# Substitutions in a minibinder against a blue copper protein

The target was the blue (type 1) copper domain-containing protein from Trinickia soli.

Target sequence: MLAAPLGAAASEPAKVVVKLVDGGNGHMSLVISPKQIPPGPVEFTIENQSGTIKHEFLFARWQKPDGALPYDEKTQQVQEDAVKGLEGVEDLRPHESVTAQFTLSKGRYVVFCNEPGHYRSGMHADFIVGSAR

Starting minibinder: MERRRRSRVKLDEIPLEKFEEALARAVAAGASEGEELEIYIPISPNATVIFTFPNREAFERYIARLRRQ

Structure prediction before any mutation:
Amino acid sequence: MLAAPLGAAASEPAKVVVKLVDGGNGHMSLVISPKQIPPGPVEFTIENQSGTIKHEFLFARWQKPDGALPYDEKTQQVQEDAVKGLEGVEDLRPHESVTAQFTLSKGRYVVFCNEPGHYRSGMHADFIVGSAR
Amino acid sequence: MERRRRSRVKLDEIPLEKFEEALARAVAAGASEGEELEIYIPISPNATVIFTFPNREAFERYIARLRRQ
Repeated sequence: MLAAPLGAAASEPAKVVVKLVDGGNGHMSLVISPKQIPPGPVEFTIENQSGTIKHEFLFARWQKPDGALPYDEKTQQVQEDAVKGLEGVEDLRPHESVTAQFTLSKGRYVVFCNEPGHYRSGMHADFIVGSAR
Repeated sequence: MERRRRSRVKLDEIPLEKFEEALARAVAAGASEGEELEIYIPISPNATVIFTFPNREAFERYIARLRRQ
């Protein structure tokens, strides 16, 4: 009788922690760790560390160097209709944490919050799925 | 509300039906009222949100809070 190897089970999702952080004086940051994962399933644990401000965690493939997203000066937001394939989790209240699983293909990603003003205040980062380039 | 790429999850807009279905799946898998509860809510083919509660009472408090918001 042949025993089927249990090693054929699906690999565990890559575990990524995202911290949405208010820095005071209008500065904000998105800290993501690790900054690079293999292609496939990912589990983001997203922590809004603000005591007062709602945040969100959006991501999309974006291959341009320096990561500048199209931006609307009047709304103070990234122009979401110009960024294809946006995914993520919205409406994280102060101190809220949630875990979300996605499956990501290889590529360079931008990750950010698009509450008005937050992207320009620094709440964004680069994230890589696959080999670094 | 527009379907935003099907993989954008607005936590405040997850339908109660999704939470009820997820609880039912957890109970069918053996979850009891007093043990830790992982609630998996599929949002799209590419996205699942996972909520962890220390027990079913905590789950019910969370749902009640969402309804008040």

Every structure and outcome here was predicted, and none rests on a laboratory measurement.

## Methionine in place of Leu11 and Tyr40, proline in place of Asn46

The first design changed three binder residues at once. Leu11, in a loop, nestled against the target's Val89, Asp91, Leu92 and Val98, with a backbone hydrogen bond to Glu90. The binder's Tyr40, on its second strand, made no lasting contact, and its loop residue Asn46 only grazed the target.

The predicted effect was negative, so the starting sequence remained the working design. No reliable pose emerged. We might suspect the well-connected leucine, but this design could not separate the substitutions.

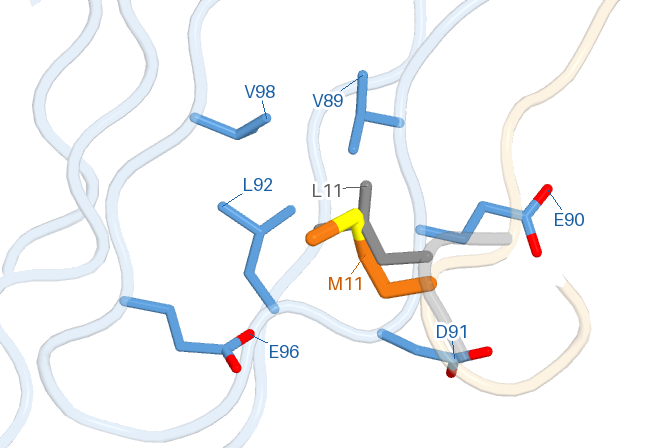
Methionine in place of Leu11 near target Val89, Leu92 and Val98, with the old side chain gray, the new one orange and target residues blue. Dashes in these pictures mark polar contacts in a single prediction; the text counts only contacts that most of the models share.

## Glycine in place of Ser7

The binder's Ser7, in the loop before the first strand, leaned on the target's Glu87 and hydrogen-bonded to it. Its backbone also bonded to that of target Gly88.

Glycine came out ahead in the prediction and was carried forward. Only the backbone bond survived, so the contacts alone did not explain the gain. Perhaps glycine's flexibility let the two backbones pair with less strain.

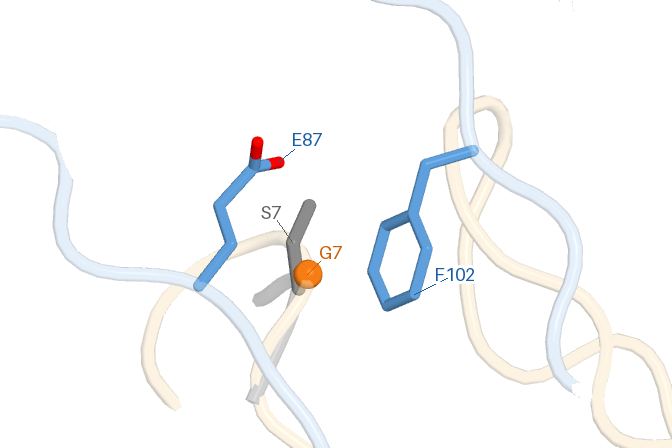
Glycine in place of Ser7, beside target Glu87 and Phe102.

## Glutamine in place of Arg6

Next door in the same loop, the binder's Arg6 only brushed the target's Leu86 and Glu87.

Glutamine outperformed arginine in silico and joined the working design. It brushed the same residues, while binder Arg8 lost its contact with target Leu86 and binder Asn46 lost a hydrogen bond to target Glu87. Those changes offered no clear reason for the improvement.

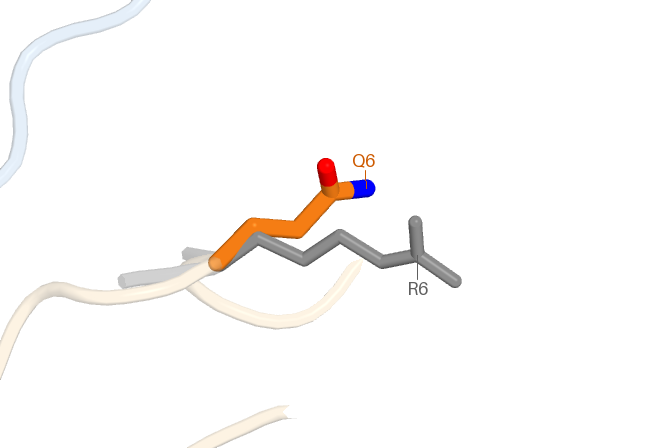
Glutamine in place of Arg6, with no target residue near enough to draw.

## Leucine in place of Asp12

The binder's loop residue Asp12 had mixed company. It rested against the target's Asp91, another negative charge, but formed a salt bridge with target Arg93.

Leucine was predicted to be harmful, and aspartate stayed. The leucine still touched Asp91, and binder Arg8 regained target Leu86, but the salt bridge was gone. That attraction was probably worth more than relief from the neighboring repulsion.

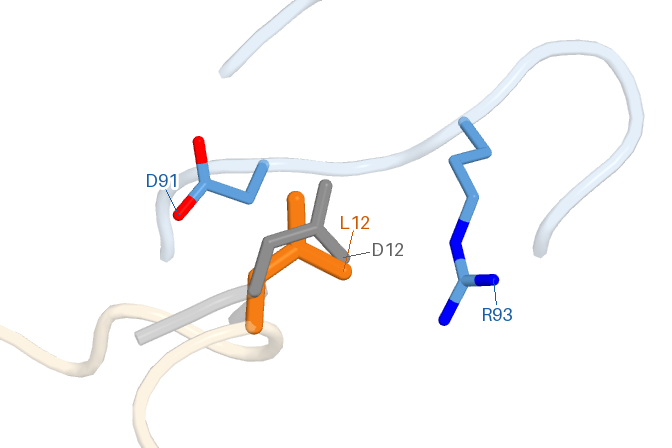
Leucine in place of Asp12, with target Asp91 and Arg93.

## Histidine in place of Thr52

Over on the binder's third strand, Thr52 had no consistent contact with the target.

Histidine was predicted to be harmless but no better, and the working design kept threonine. The ring just reached target Thr99, and binder Arg8 again met target Leu86. Apparently neither contact added much.

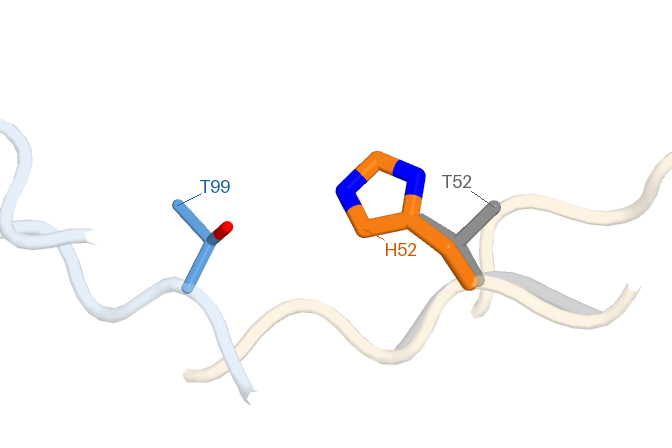
Histidine in place of Thr52, near target Thr99.

## Alanine in place of Arg65

Arg65, on the binder's second helix, lay against the target's Arg93, putting two positive charges close together.

Alanine underperformed in silico and was dropped. Its short side chain no longer held any contact with the target. Arginines can pack together despite their charges, and that packing may have outweighed the repulsion. Renewed contact between binder Arg8 and target Leu86 did not compensate.

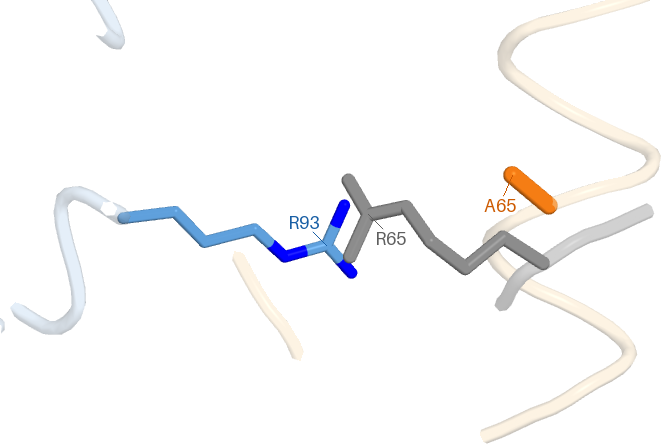
Alanine in place of Arg65, opposite target Arg93.

## Tyrosine in place of Arg65

Then the same binder arginine, with its close approach to target Arg93, gave way to a large, uncharged aromatic residue.

Tyrosine came out behind in the prediction, so arginine remained. The ring only skimmed Arg93, and binder Val9 lost its packing against target Val89. Together with alanine, this suggested that arginine's long, flexible side chain supplied a fit that neither replacement could match.

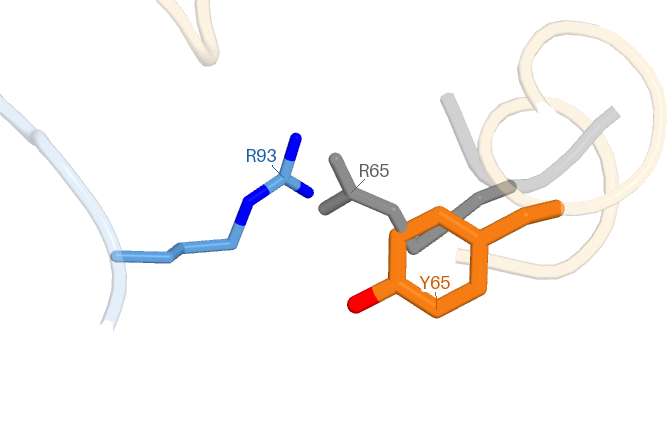
Tyrosine in place of Arg65, opposite target Arg93.

## Phenylalanine in place of Leu11

This brought us back to the binder's Leu11, changed alone this time. Recall that it sat among the target's Val89, Asp91, Leu92 and Val98, its backbone bonded to Glu90.

The predicted effect was strongly negative, and leucine was retained. The binder could no longer be placed with confidence. Phenylalanine is also hydrophobic, so shape was the likely problem: this patch seemed to suit a branched side chain better than a bulky ring. The earlier design containing unbranched methionine fitted that reading without proving it.

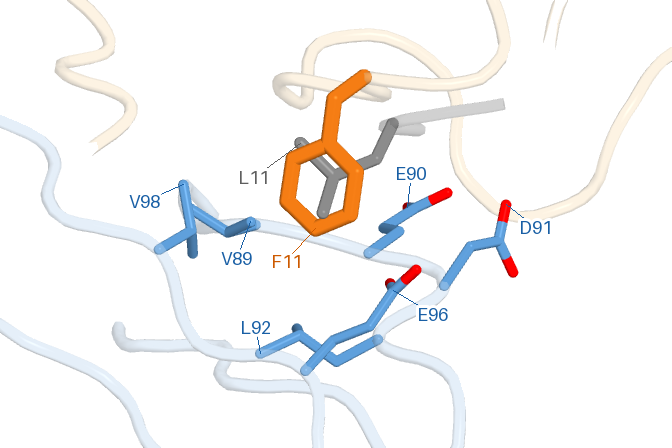
Phenylalanine in place of Leu11, among target Val89, Asp91, Leu92 and Val98.

## Leucine in place of Ala47, histidine in place of Thr52, arginine in place of Pro54

Ala47, on the binder's third strand, touched the target's Phe102. Binder Thr52, farther along, and Pro54, in the following loop, had no stable partners on the target.

The combination was predicted to be helpful, and all three substitutions entered the working design. Leu47 reached target Ala100 as well as Phe102, while His52 and Arg54 stayed unengaged. Fuller hydrophobic packing was a plausible cause, and histidine alone had been neutral, but the effects of leucine and arginine were never separated.

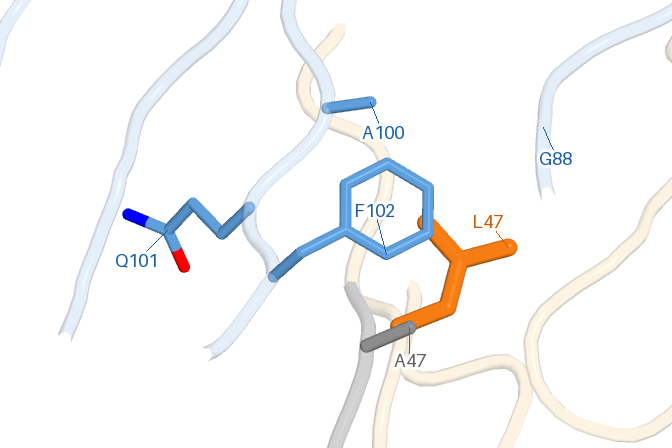
Leucine in place of Ala47, near target Ala100 and Phe102.

## Isoleucine in place of Val49

On that same strand, the binder's Val49 rested on the target's Val98.

Isoleucine came out about level in the prediction and was not adopted. It met target Val89 and Ala100 instead, seemingly trading one hydrophobic arrangement for another of similar value.

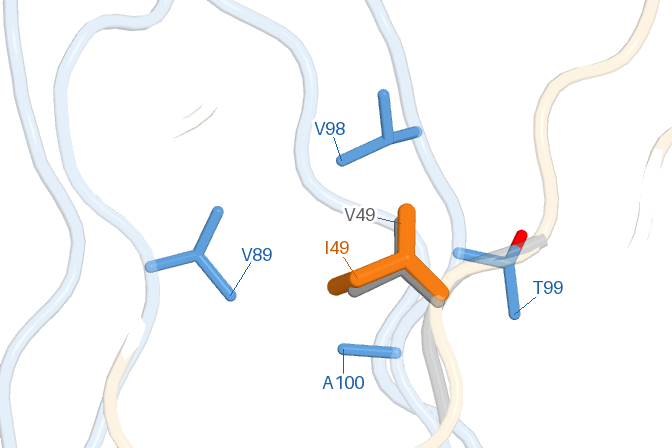
Isoleucine in place of Val49, with target Val89, Val98 and Ala100.

## Glutamate in place of Arg5

Arg5, in the binder's opening loop, had no regular contact with the target.

Reversing its charge had an essentially neutral predicted effect, and arginine stayed. Glutamate found no partner either, which probably explained the indifference.

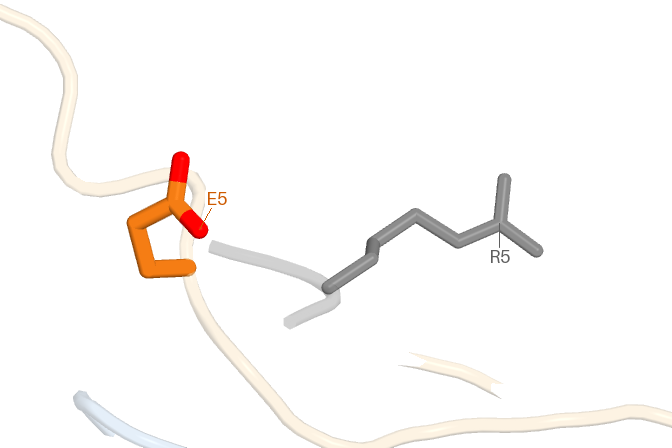
Glutamate in place of Arg5, with the old binder overlaid on the new pose and no target residue within drawing range.

## Tryptophan in place of Arg4, isoleucine in place of Val49, proline in place of Phe51

The binder's loop residue Arg4 had no settled contact, whereas its third-strand residues Val49 and Phe51 both pressed on target Val98.

This design underperformed badly in silico and was discarded. Trp4 and Pro51 did not engage the target, and Ile49 shifted to target Val89 and Ala100. The binder's Leu11, Leu47 and Ile50 also lost their packing against target Asp91, Ala100 and Gln101, respectively.

Since isoleucine alone had been tolerated, proline was the chief suspect, though it was not isolated. It removed an aromatic contact, and its constrained backbone, lacking an amide hydrogen, generally fits poorly in a strand.

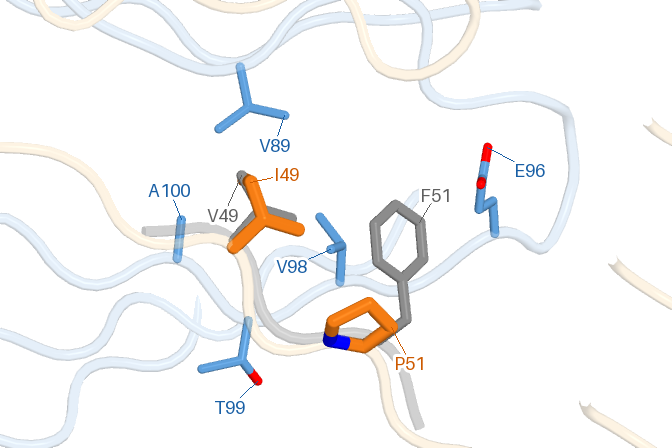
Isoleucine in place of Val49 and proline in place of Phe51, near target Val89, Val98 and Ala100.

## Glutamate in place of Ala64

Ala64 sat on the binder's second helix without any persistent target contact.

Glutamate made no appreciable difference in the prediction, leaving the working design unchanged. It too stayed out of the interface, where an added charge presumably mattered little.

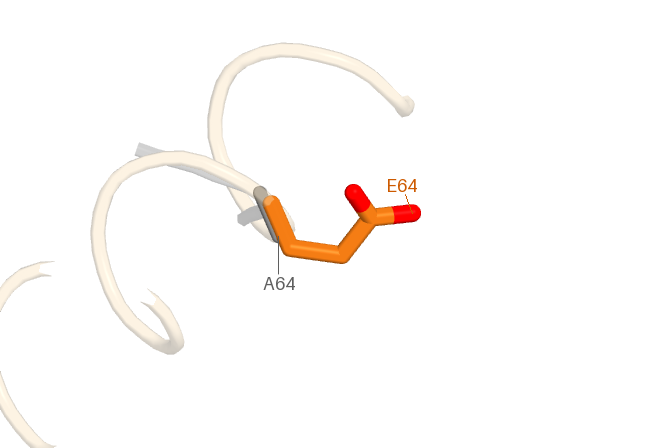
Glutamate in place of Ala64, with no target residue close enough to show.

## Alanine in place of Glu57

Earlier in that helix, the binder's Glu57 likewise lacked a partner on the target.

Alanine performed about equally in silico and was not kept. It made no new contact, so the interface probably had little to gain or lose.

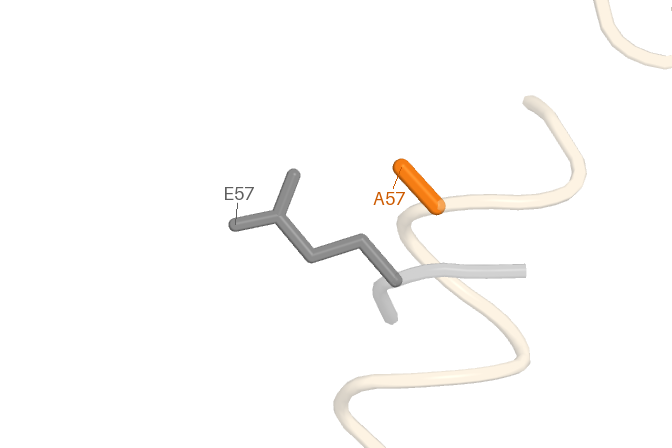
Alanine in place of Glu57, with no target residue within drawing range.

## Alanine in place of Glu21 and Asn55, leucine in place of Tyr62

Neither Glu21, on the binder's first helix, nor its loop residue Asn55 held on to the target. Tyr62, on its second helix, hydrogen-bonded to target Glu96.

The design came out far behind in the prediction and was set aside. None of the new residues engaged the target, and binder Leu47 lost touch with target Ala100. Leucine has no hydroxyl to offer a carboxylate, so the missing hydrogen bond was a likely cause, although the alanines might have affected the binder's fold.

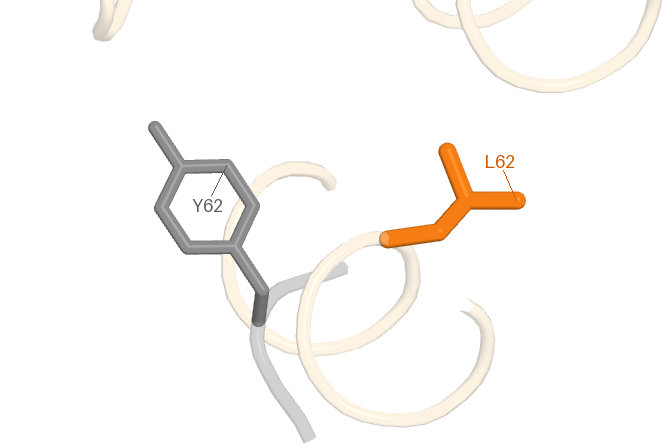
Leucine in place of Tyr62, with the old binder overlaid on the new pose and no target residue near enough to draw.

## Valine in place of Ala31, aspartate in place of Glu38, isoleucine in place of Val49

The binder's Ala31, in a loop, and Glu38, on the second strand, made no sustained contact, while its Val49 touched target Val98.

These substitutions were predicted to be harmless, without a gain, and none was carried forward. Val31 and Asp38 remained uninvolved, and Ile49 made its apparently even trade for target Val89 and Ala100.

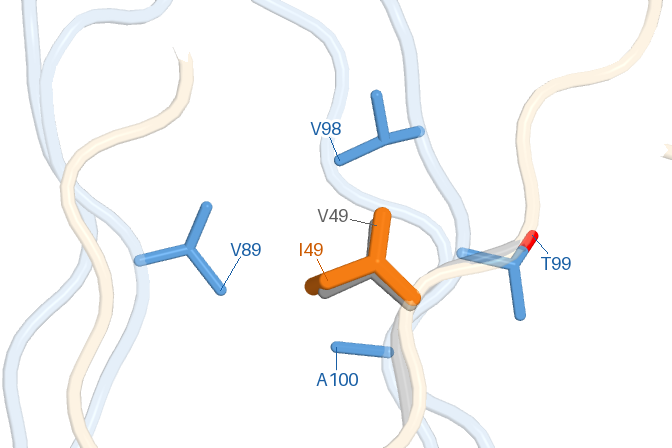
Isoleucine in place of Val49, beside target Val89, Val98, Thr99 and Ala100.

## Glutamate in place of Arg5, arginine in place of Lys18, isoleucine in place of Val49

Here the binder's loop residue Arg5 and first-helix residue Lys18 had no firm contacts, and its Val49 again started on target Val98.

The prediction was roughly a tie, so the working design stood. Glu5 and Arg18 gained no partners, and Ile49 reached target Val89 and Ala100. As with isoleucine alone, the rearranged packing seemed to bring no advantage.

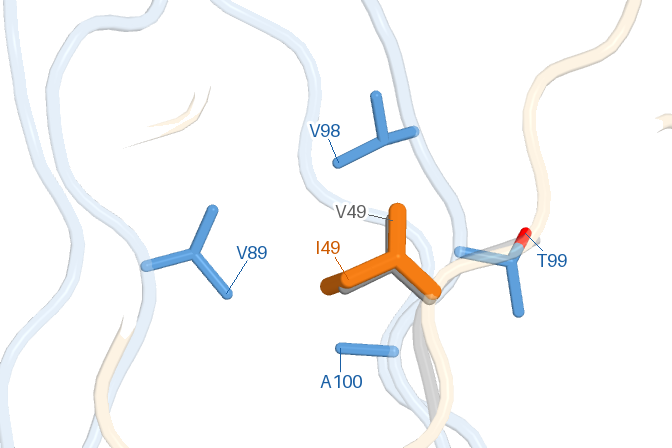
Isoleucine in place of Val49, facing target Val89, Val98 and Ala100.

## What this target wants from a binder

The best design overall carried glutamine in place of Arg6, glycine in place of Ser7, leucine in place of Ala47, histidine in place of Thr52 and arginine in place of Pro54. It far outperformed the starting sequence in silico.

Final minibinder: MERRRQGRVKLDEIPLEKFEEALARAVAAGASEGEELEIYIPISPNLTVIFHFRNREAFERYIARLRRQ

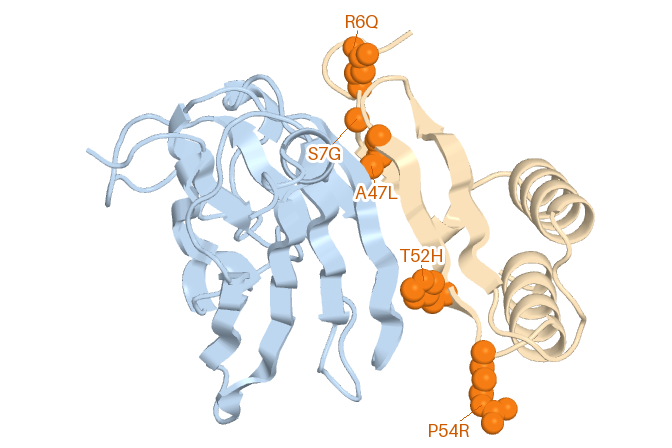
The final complex, with the target pale blue, the binder pale orange and side chains that differ from the start as orange spheres.

The predictions favored backbone pairing along two stretches of the target. Binder Gly7, Val9 and Leu11 bonded to target Gly88 and Glu90, while binder Thr48 and Ile50 bonded to target Gln101 and Thr99. Glutamine and glycine were preferred at binder positions 6 and 7, leading into the first stretch.

They also favored hydrophobic cover for the target's Val89, Leu92, Val98, Ala100 and Phe102. On the binder, that meant leucine at 11, valine or isoleucine at 49 and, on the weaker evidence of combined substitutions, leucine at 47 and phenylalanine at 51.

Around that patch, the favored binder kept polar partners: Asp12 and Arg65 for target Arg93, and Tyr62 for target Glu96. Binder Arg8, never substituted, formed salt bridges with target Glu80 and Glu90.

The predictions argued against an aromatic ring at binder position 11 and, less directly, against proline in the third strand or losing Tyr62. They also discouraged removing a charged residue merely because a like charge sat nearby, since its other contacts could be worth more.